Our target was a cyclophilin-like domain-containing protein: MKILFSFADQSFTATMDDTPSSRDLWDMLPLDLTAQDFSTNEKIATLPRKLSEEGAGPFTNPQPGDLCTYTPWGNLALFHAPYSYSPDLIRLGRLDGGVDPLRVRGTYPLHVSRLP

We started from this antibody Fv, numbered sequentially along each chain: VH: EVQLQESGPSLVKPSQTLSLTCSVTGDSVTRNDWSWIRKFPGNKLEYMGYIEYRGSTNYHPSLKSRISITRDTSKNQYYLQLNSVTTEDTATYYCASGLLEVWGAGTTVTVSS VL: DIVLTQSPATLSVTPGDSVSLSCRASQSVYDDLHWYQQKSHESPRLLIKYADELESGIPSRFSGSGSGTDFTLSINSVETEDFGMYFCQQTFNNSITFGGGTKLEIK

Every structure and binding effect I describe was predicted by computation, and none was measured.

The first mutant changed VH glutamate 101 to aspartate, VL tyrosine 30 to leucine and VL isoleucine 96 to phenylalanine. In the prediction, it looked like a better binder than the starting design. None of the old residues had touched the target steadily, nor did VH Asp101. But VL Leu30 now lay against target Arg103 and VL Phe96 reached target Thr40, while VL Asp32 lost its salt bridge to target Arg105. The new packing may have outweighed that loss. This became the parent, the design we built on.

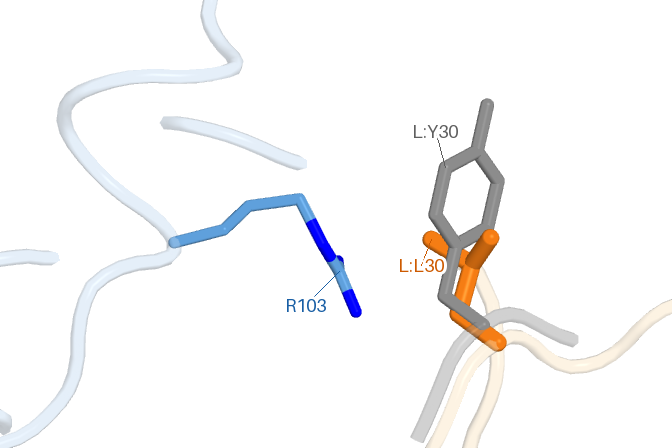
VL tyrosine 30 to leucine beside target Arg103, with the old side chain gray, the new one orange and the target residue blue. Each close-up shows one of several predicted models, with close polar atoms joined by dashes; only those that persist from model to model count as bonds in the text.

Next came VH arginine 31 to lysine with VL leucine 30 to isoleucine. By the model's reckoning, this mutant bound about as well as the parent. Like their predecessors, VH Lys31 rested on target Trp73 and VL Ile30 on target Arg103. Similar chemistry gave similar contacts, and we kept the parent.

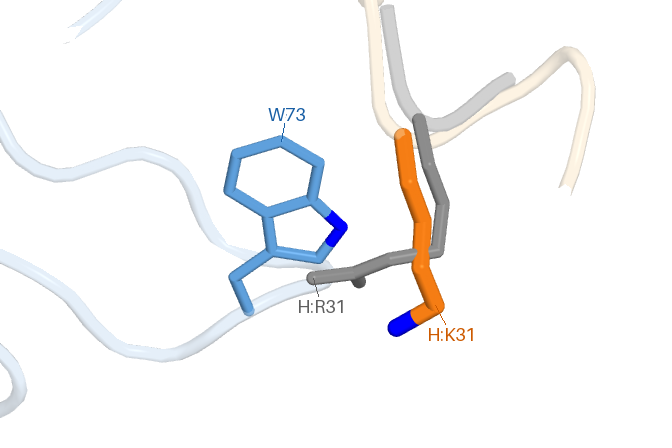
VH arginine 31 to lysine beside target Trp73.

We then changed VL aspartate 32 to glycine and VL tyrosine 50 to alanine. Set against the parent, this was a far weaker predicted binder. The aspartate had formed a salt bridge with target Arg103, and the tyrosine had leaned on target Arg105. The mutant could not be placed reliably, perhaps because it lacked that charge and that ring, both natural partners for arginine.

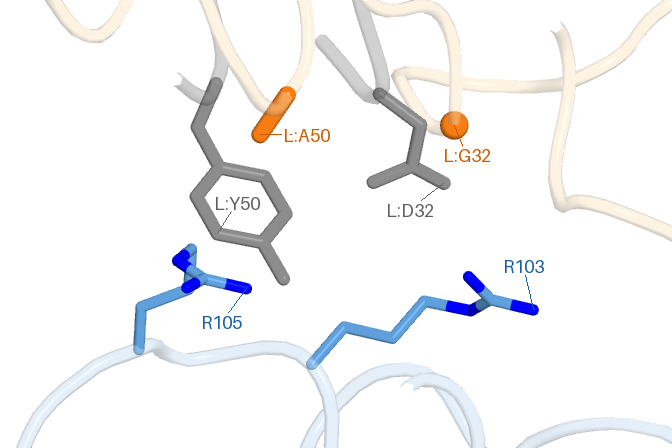
VL aspartate 32 to glycine and tyrosine 50 to alanine, with target Arg103 and Arg105.

For VH arginine 54 to serine with VL asparagine 93 to lysine, the computed binding was much weaker. VH Arg54 had paired with target Glu42 and stretched along target Tyr70, Phe79, Ser86 and Leu89, while VL Asn93 had touched target Pro82. No dependable complex emerged. Serine was probably too short to replace arginine, though the lysine could also have hurt.

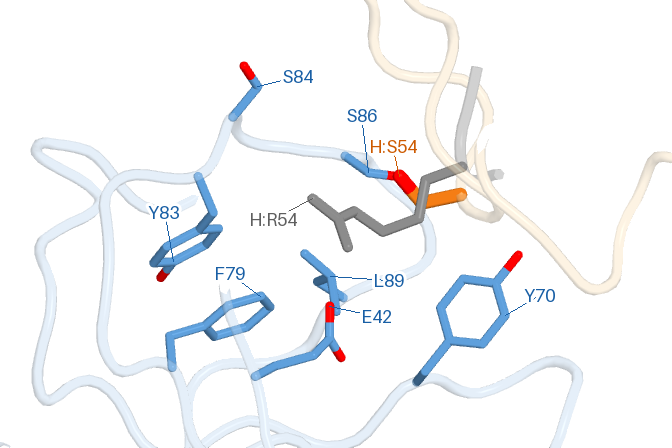
VH arginine 54 to serine among target Glu42, Tyr70, Phe79, Ser86 and Leu89.

Another mutant combined VH asparagine 58 to aspartate, VL tyrosine 50 to valine and VL threonine 91 to alanine. Relative to the parent, these swaps greatly weakened the modelled association. VL Val50 still touched target Arg105, but VL Ala91 gave up target Thr40, and VH Asp58 lost a faint contact with target Ser84. Salt bridges also vanished from VL Asp32 to target Arg103 and from VL Glu53 to target Arg105, suggesting that the disruption had spread.

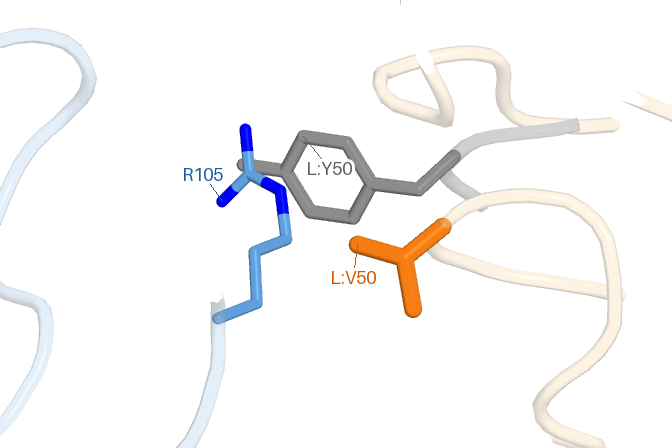
VL tyrosine 50 to valine beside target Arg105.

With VH tyrosine 53 to phenylalanine and VL asparagine 94 to isoleucine, predicted binding looked neither better nor worse. The VH ring still met target Phe38, Tyr70 and Trp73, but without its hydroxyl it lost target Glu42. VL Ile94 traded hydrogen bonds to target Thr40 and the Pro82 backbone for packing against target Tyr83, and VL Asn93 left target Pro82. Those bonds were apparently dispensable, or offset by the new packing. The parent stayed.

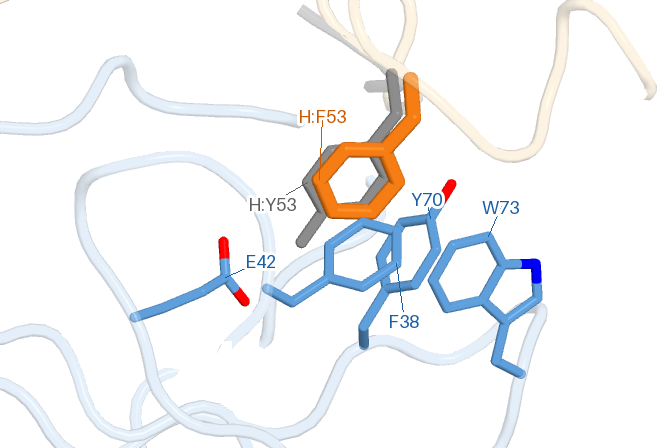
VH tyrosine 53 to phenylalanine among target Phe38, Glu42, Tyr70 and Trp73.

Then came VH glutamate 52 to asparagine and VH serine 56 to leucine. The model judged this mutant a stronger binder than the parent. VH Glu52 had only grazed target Ser84, and the asparagine made no lasting contact. VH Ser56 had hydrogen-bonded to the target's Tyr85 backbone, whereas leucine settled against target Ser84 and Ser86. Nearby, VH Arg54 gave up its salt bridge to target Glu42 and its packing with target Phe79 and Ser86, and hydrogen-bonded to the target's Ser86 and Ser84 backbone instead. A closer fit to this loop may explain the gain, and both swaps went forward.

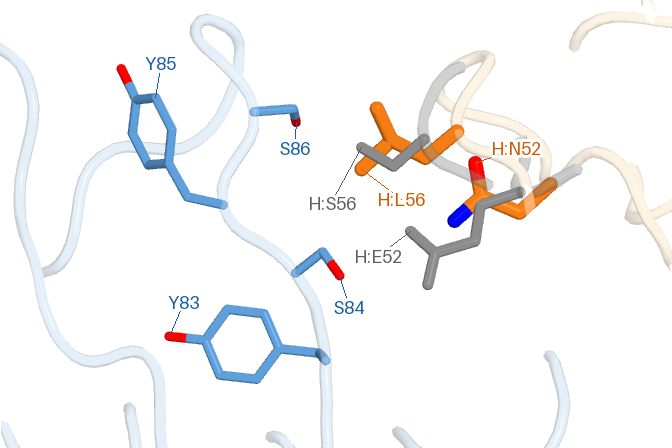
VH serine 56 to leucine and glutamate 52 to asparagine, along target Tyr83 to Ser86.

We next changed VH aspartate 33 to leucine and VH leucine 56 to aspartate. Against the new parent, this was a much weaker binder in the model. VH Leu33 touched target Ser39 and Thr40 but could not keep the hydrogen bond to Ser39. VH Asp56 hydrogen-bonded to target Ser84 but lost target Ser86. VH Arg54 abandoned its loop hydrogen bonds and returned to target Glu42 and Phe79, and VL Asp31 lost a salt bridge to target Arg103. The new bonds seemed poor compensation.

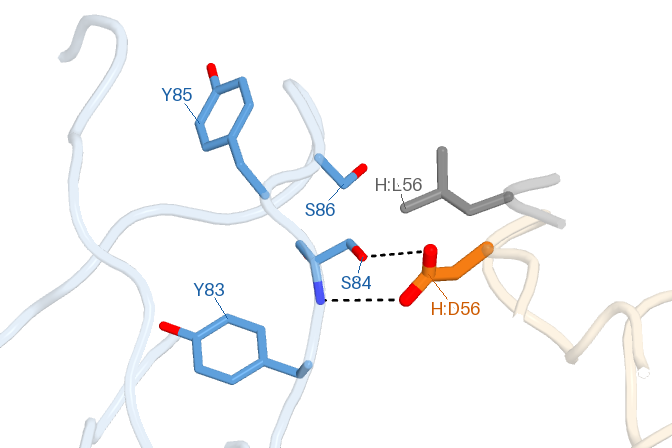
VH leucine 56 to aspartate along target Tyr83 to Ser86.

For VH leucine 56 to tyrosine, VL aspartate 31 to glutamate and VL asparagine 93 to proline, computation gave far weaker binding. VH Tyr56 kept target Ser86 and exchanged Ser84 for Pro87, while VL Pro93 retained target Pro82. VL Glu31, despite its unchanged charge, lost the salt bridges to target Arg103 and Arg105. Side-chain length may therefore have mattered, though that swap was never tested alone.

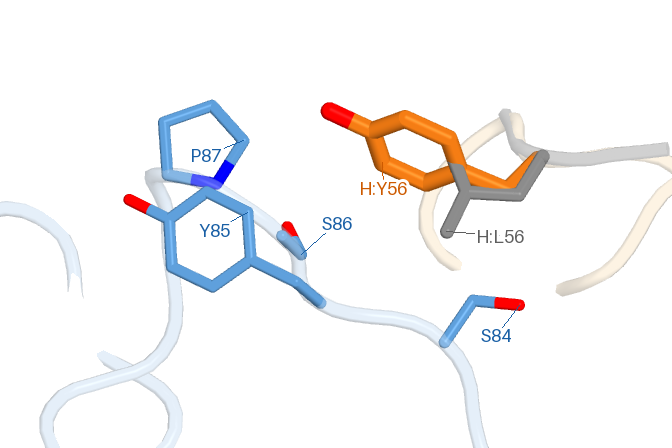
VH leucine 56 to tyrosine along target Ser84 to Pro87.

Swapping VH tyrosine 53 to aspartate and VL phenylalanine 96 to proline sharply weakened the predicted association. The tyrosine had nestled among target Phe38, Tyr70 and Trp73 and hydrogen-bonded to target Glu42, and the phenylalanine had met target Thr40. The mutant's placement was uncertain, but removing both rings and putting an acid near a glutamate were plausible costs.

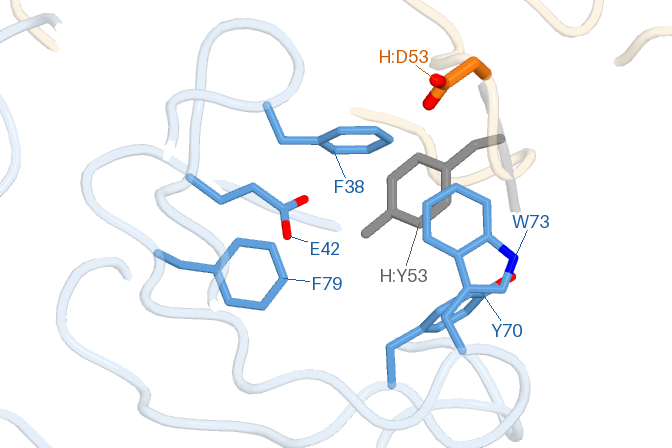
VH tyrosine 53 to aspartate among target Phe38, Glu42, Tyr70 and Trp73.

The mutant with VL aspartate 32 to glutamine and VL asparagine 94 to methionine looked far worse in predicted binding. The old residues had supplied a salt bridge to target Arg103 and a hydrogen bond to the target's Pro82 backbone, respectively. No trustworthy arrangement was found. Since an earlier mutant had tolerated isoleucine at VL 94, the lost charge seemed the likelier cause.

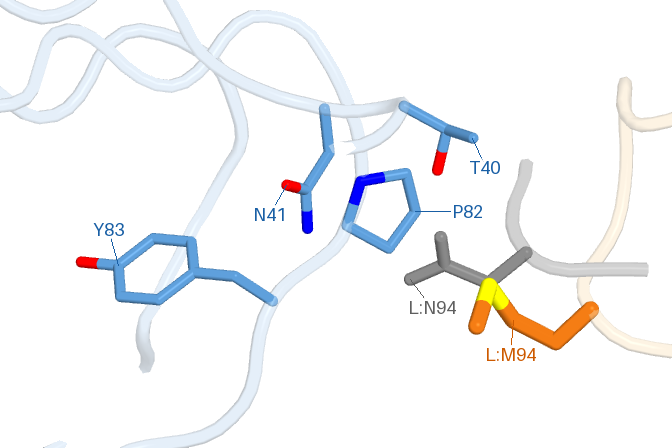
VL asparagine 94 to methionine, overlaid on the parent's pose, near target Thr40, Asn41, Pro82 and Tyr83.

We then tried VH arginine 31 to asparagine, VH arginine 54 to glutamine and VL aspartate 31 to asparagine. By the model's reckoning, this was a much weaker binder than the parent. VH Arg31 had only brushed target Phe38 and Trp73, but VH Arg54 had engaged target Tyr70, Ser84, Ser86 and Leu89, and VL Asp31 had bridged target Arg103 and Arg105. The latter swaps probably cost more, although the new complex was too uncertain to read.

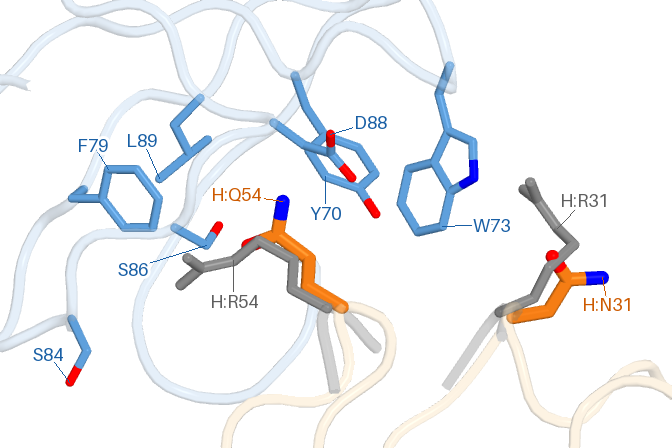
VH arginine 54 to glutamine and arginine 31 to asparagine, overlaid on the parent's pose, near target Tyr70, Trp73, Ser84, Ser86 and Leu89.

Next were VH aspartate 33 to leucine and VL leucine 30 to aspartate. Compared with the parent, this mutant was expected to bind far more weakly. It had no reliable position on the target. Presumably it missed the VH aspartate's hydrogen bond to target Ser39, the VL leucine's packing against target Arg103, or both. Offering that arginine another acid was not enough.

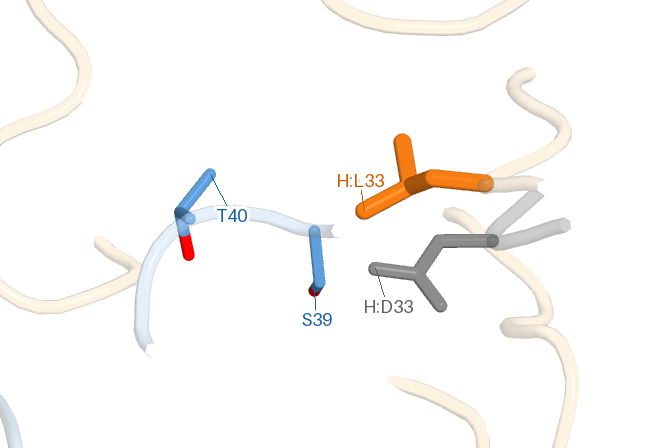
VH aspartate 33 to leucine beside target Ser39 and Thr40.

For VH threonine 30 to leucine with VL threonine 91 to aspartate, the computed binding was tighter. VH Leu30 merely skimmed target Trp73, as threonine had. VL Asp91 firmed up what had become a marginal contact with target Thr40, and VH Leu99 gained packing against target Ser39. A snugger fit to that loop may have helped, though the contacts did not settle which swap mattered. This became the parent.

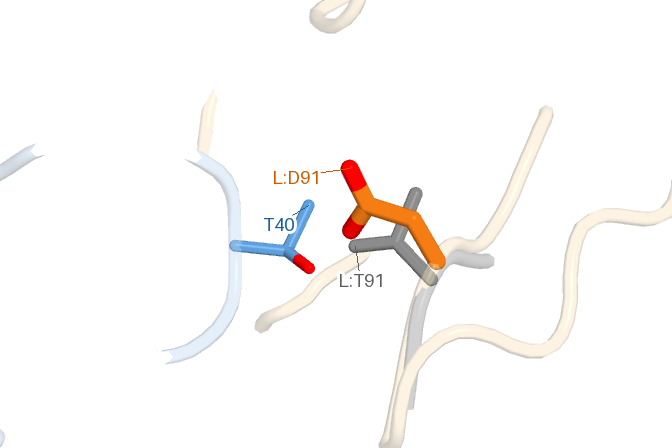
VL threonine 91 to aspartate beside target Thr40.

We then paired VH aspartate 33 to leucine with VH arginine 54 to serine. Relative to the parent, this greatly weakened the predicted association. The aspartate had hydrogen-bonded to target Ser39, and the arginine to target Ser84 and Ser86 while resting on Tyr70 and Leu89. No convincing complex remained. Each swap had already appeared in a much poorer mutant, so both were suspect.

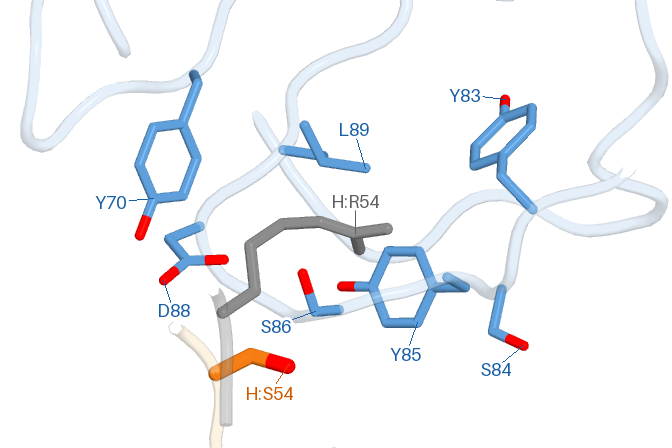
VH arginine 54 to serine, overlaid on the parent's pose, near target Tyr70, Ser84, Ser86 and Leu89.

With VH arginine 31 to valine and VH leucine 99 to tyrosine, the modelled mutant looked like a far worse binder. VH Val31 kept the glancing contacts with target Phe38 and Trp73. Where leucine had sat against target Ser39, VH Tyr99 only grazed target Asp37, Phe38 and Ser39. VH Asp33 gained packing with target Ser39, but VL Leu30 lost target Arg103, and VH Arg54 again exchanged its loop hydrogen bonds for target Glu42 and Phe79. The larger ring may have nudged the whole interface.

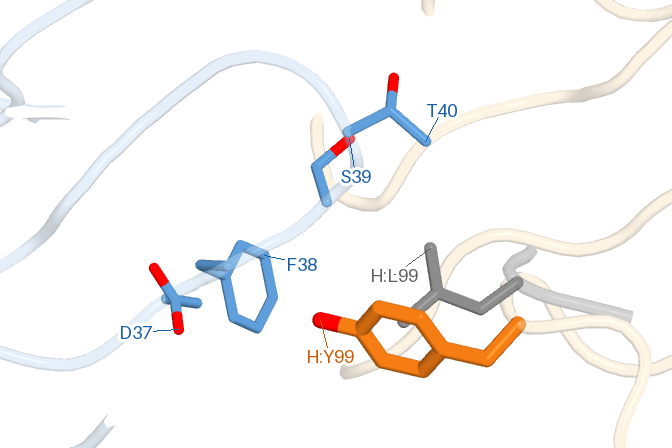
VH leucine 99 to tyrosine along target Asp37 to Thr40.

So the best design carried VH Leu30, Asn52, Leu56 and Asp101, with VL Leu30, Asp91 and Phe96. It was predicted to bind far better than the start, through a confidently modelled interface: VH: EVQLQESGPSLVKPSQTLSLTCSVTGDSVLRNDWSWIRKFPGNKLEYMGYINYRGLTNYHPSLKSRISITRDTSKNQYYLQLNSVTTEDTATYYCASGLLDVWGAGTTVTVSS VL: DIVLTQSPATLSVTPGDSVSLSCRASQSVLDDLHWYQQKSHESPRLLIKYADELESGIPSRFSGSGSGTDFTLSINSVETEDFGMYFCQQDFNNSFTFGGGTKLEIK

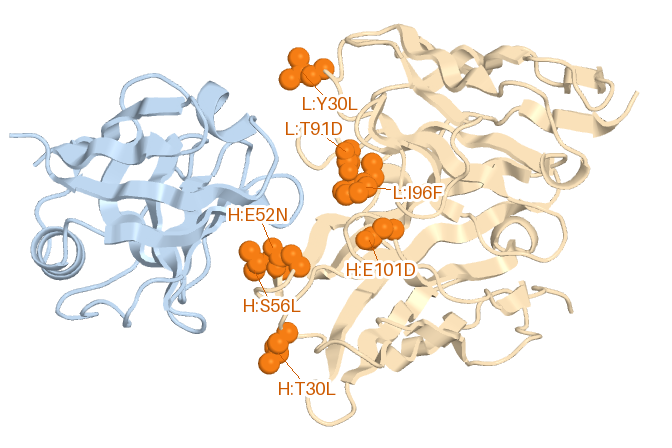
The final complex, with the target pale blue, the binder pale orange and the changed side chains as orange spheres.

What, then, did this target want? In VH, the predictions favored an aromatic ring at 53 against target Phe38, Tyr70 and Trp73, with the hydroxyl apparently optional. They favored arginine at 54 and leucine at 56 along the target's Ser84 to Ser86 loop. Around target Ser39 and Thr40, they favored a hydrogen-bonding VH Asp33 and packing from VH Leu99, VL Asp91 and VL Phe96. Target Arg103 and Arg105 were best met by the VL acids Asp31, Asp32 and Glu53, supported by an aliphatic side chain at VL 30 and tyrosine at VL 50.

Because swaps always came in groups, the warnings were inferences too. The predictions argued against neutralizing VL 31 or 32, lengthening VL 31, shrinking VL 50 or VH 54, putting acids at VH 53 or 56, and placing leucine at VH 33 or tyrosine at VH 99.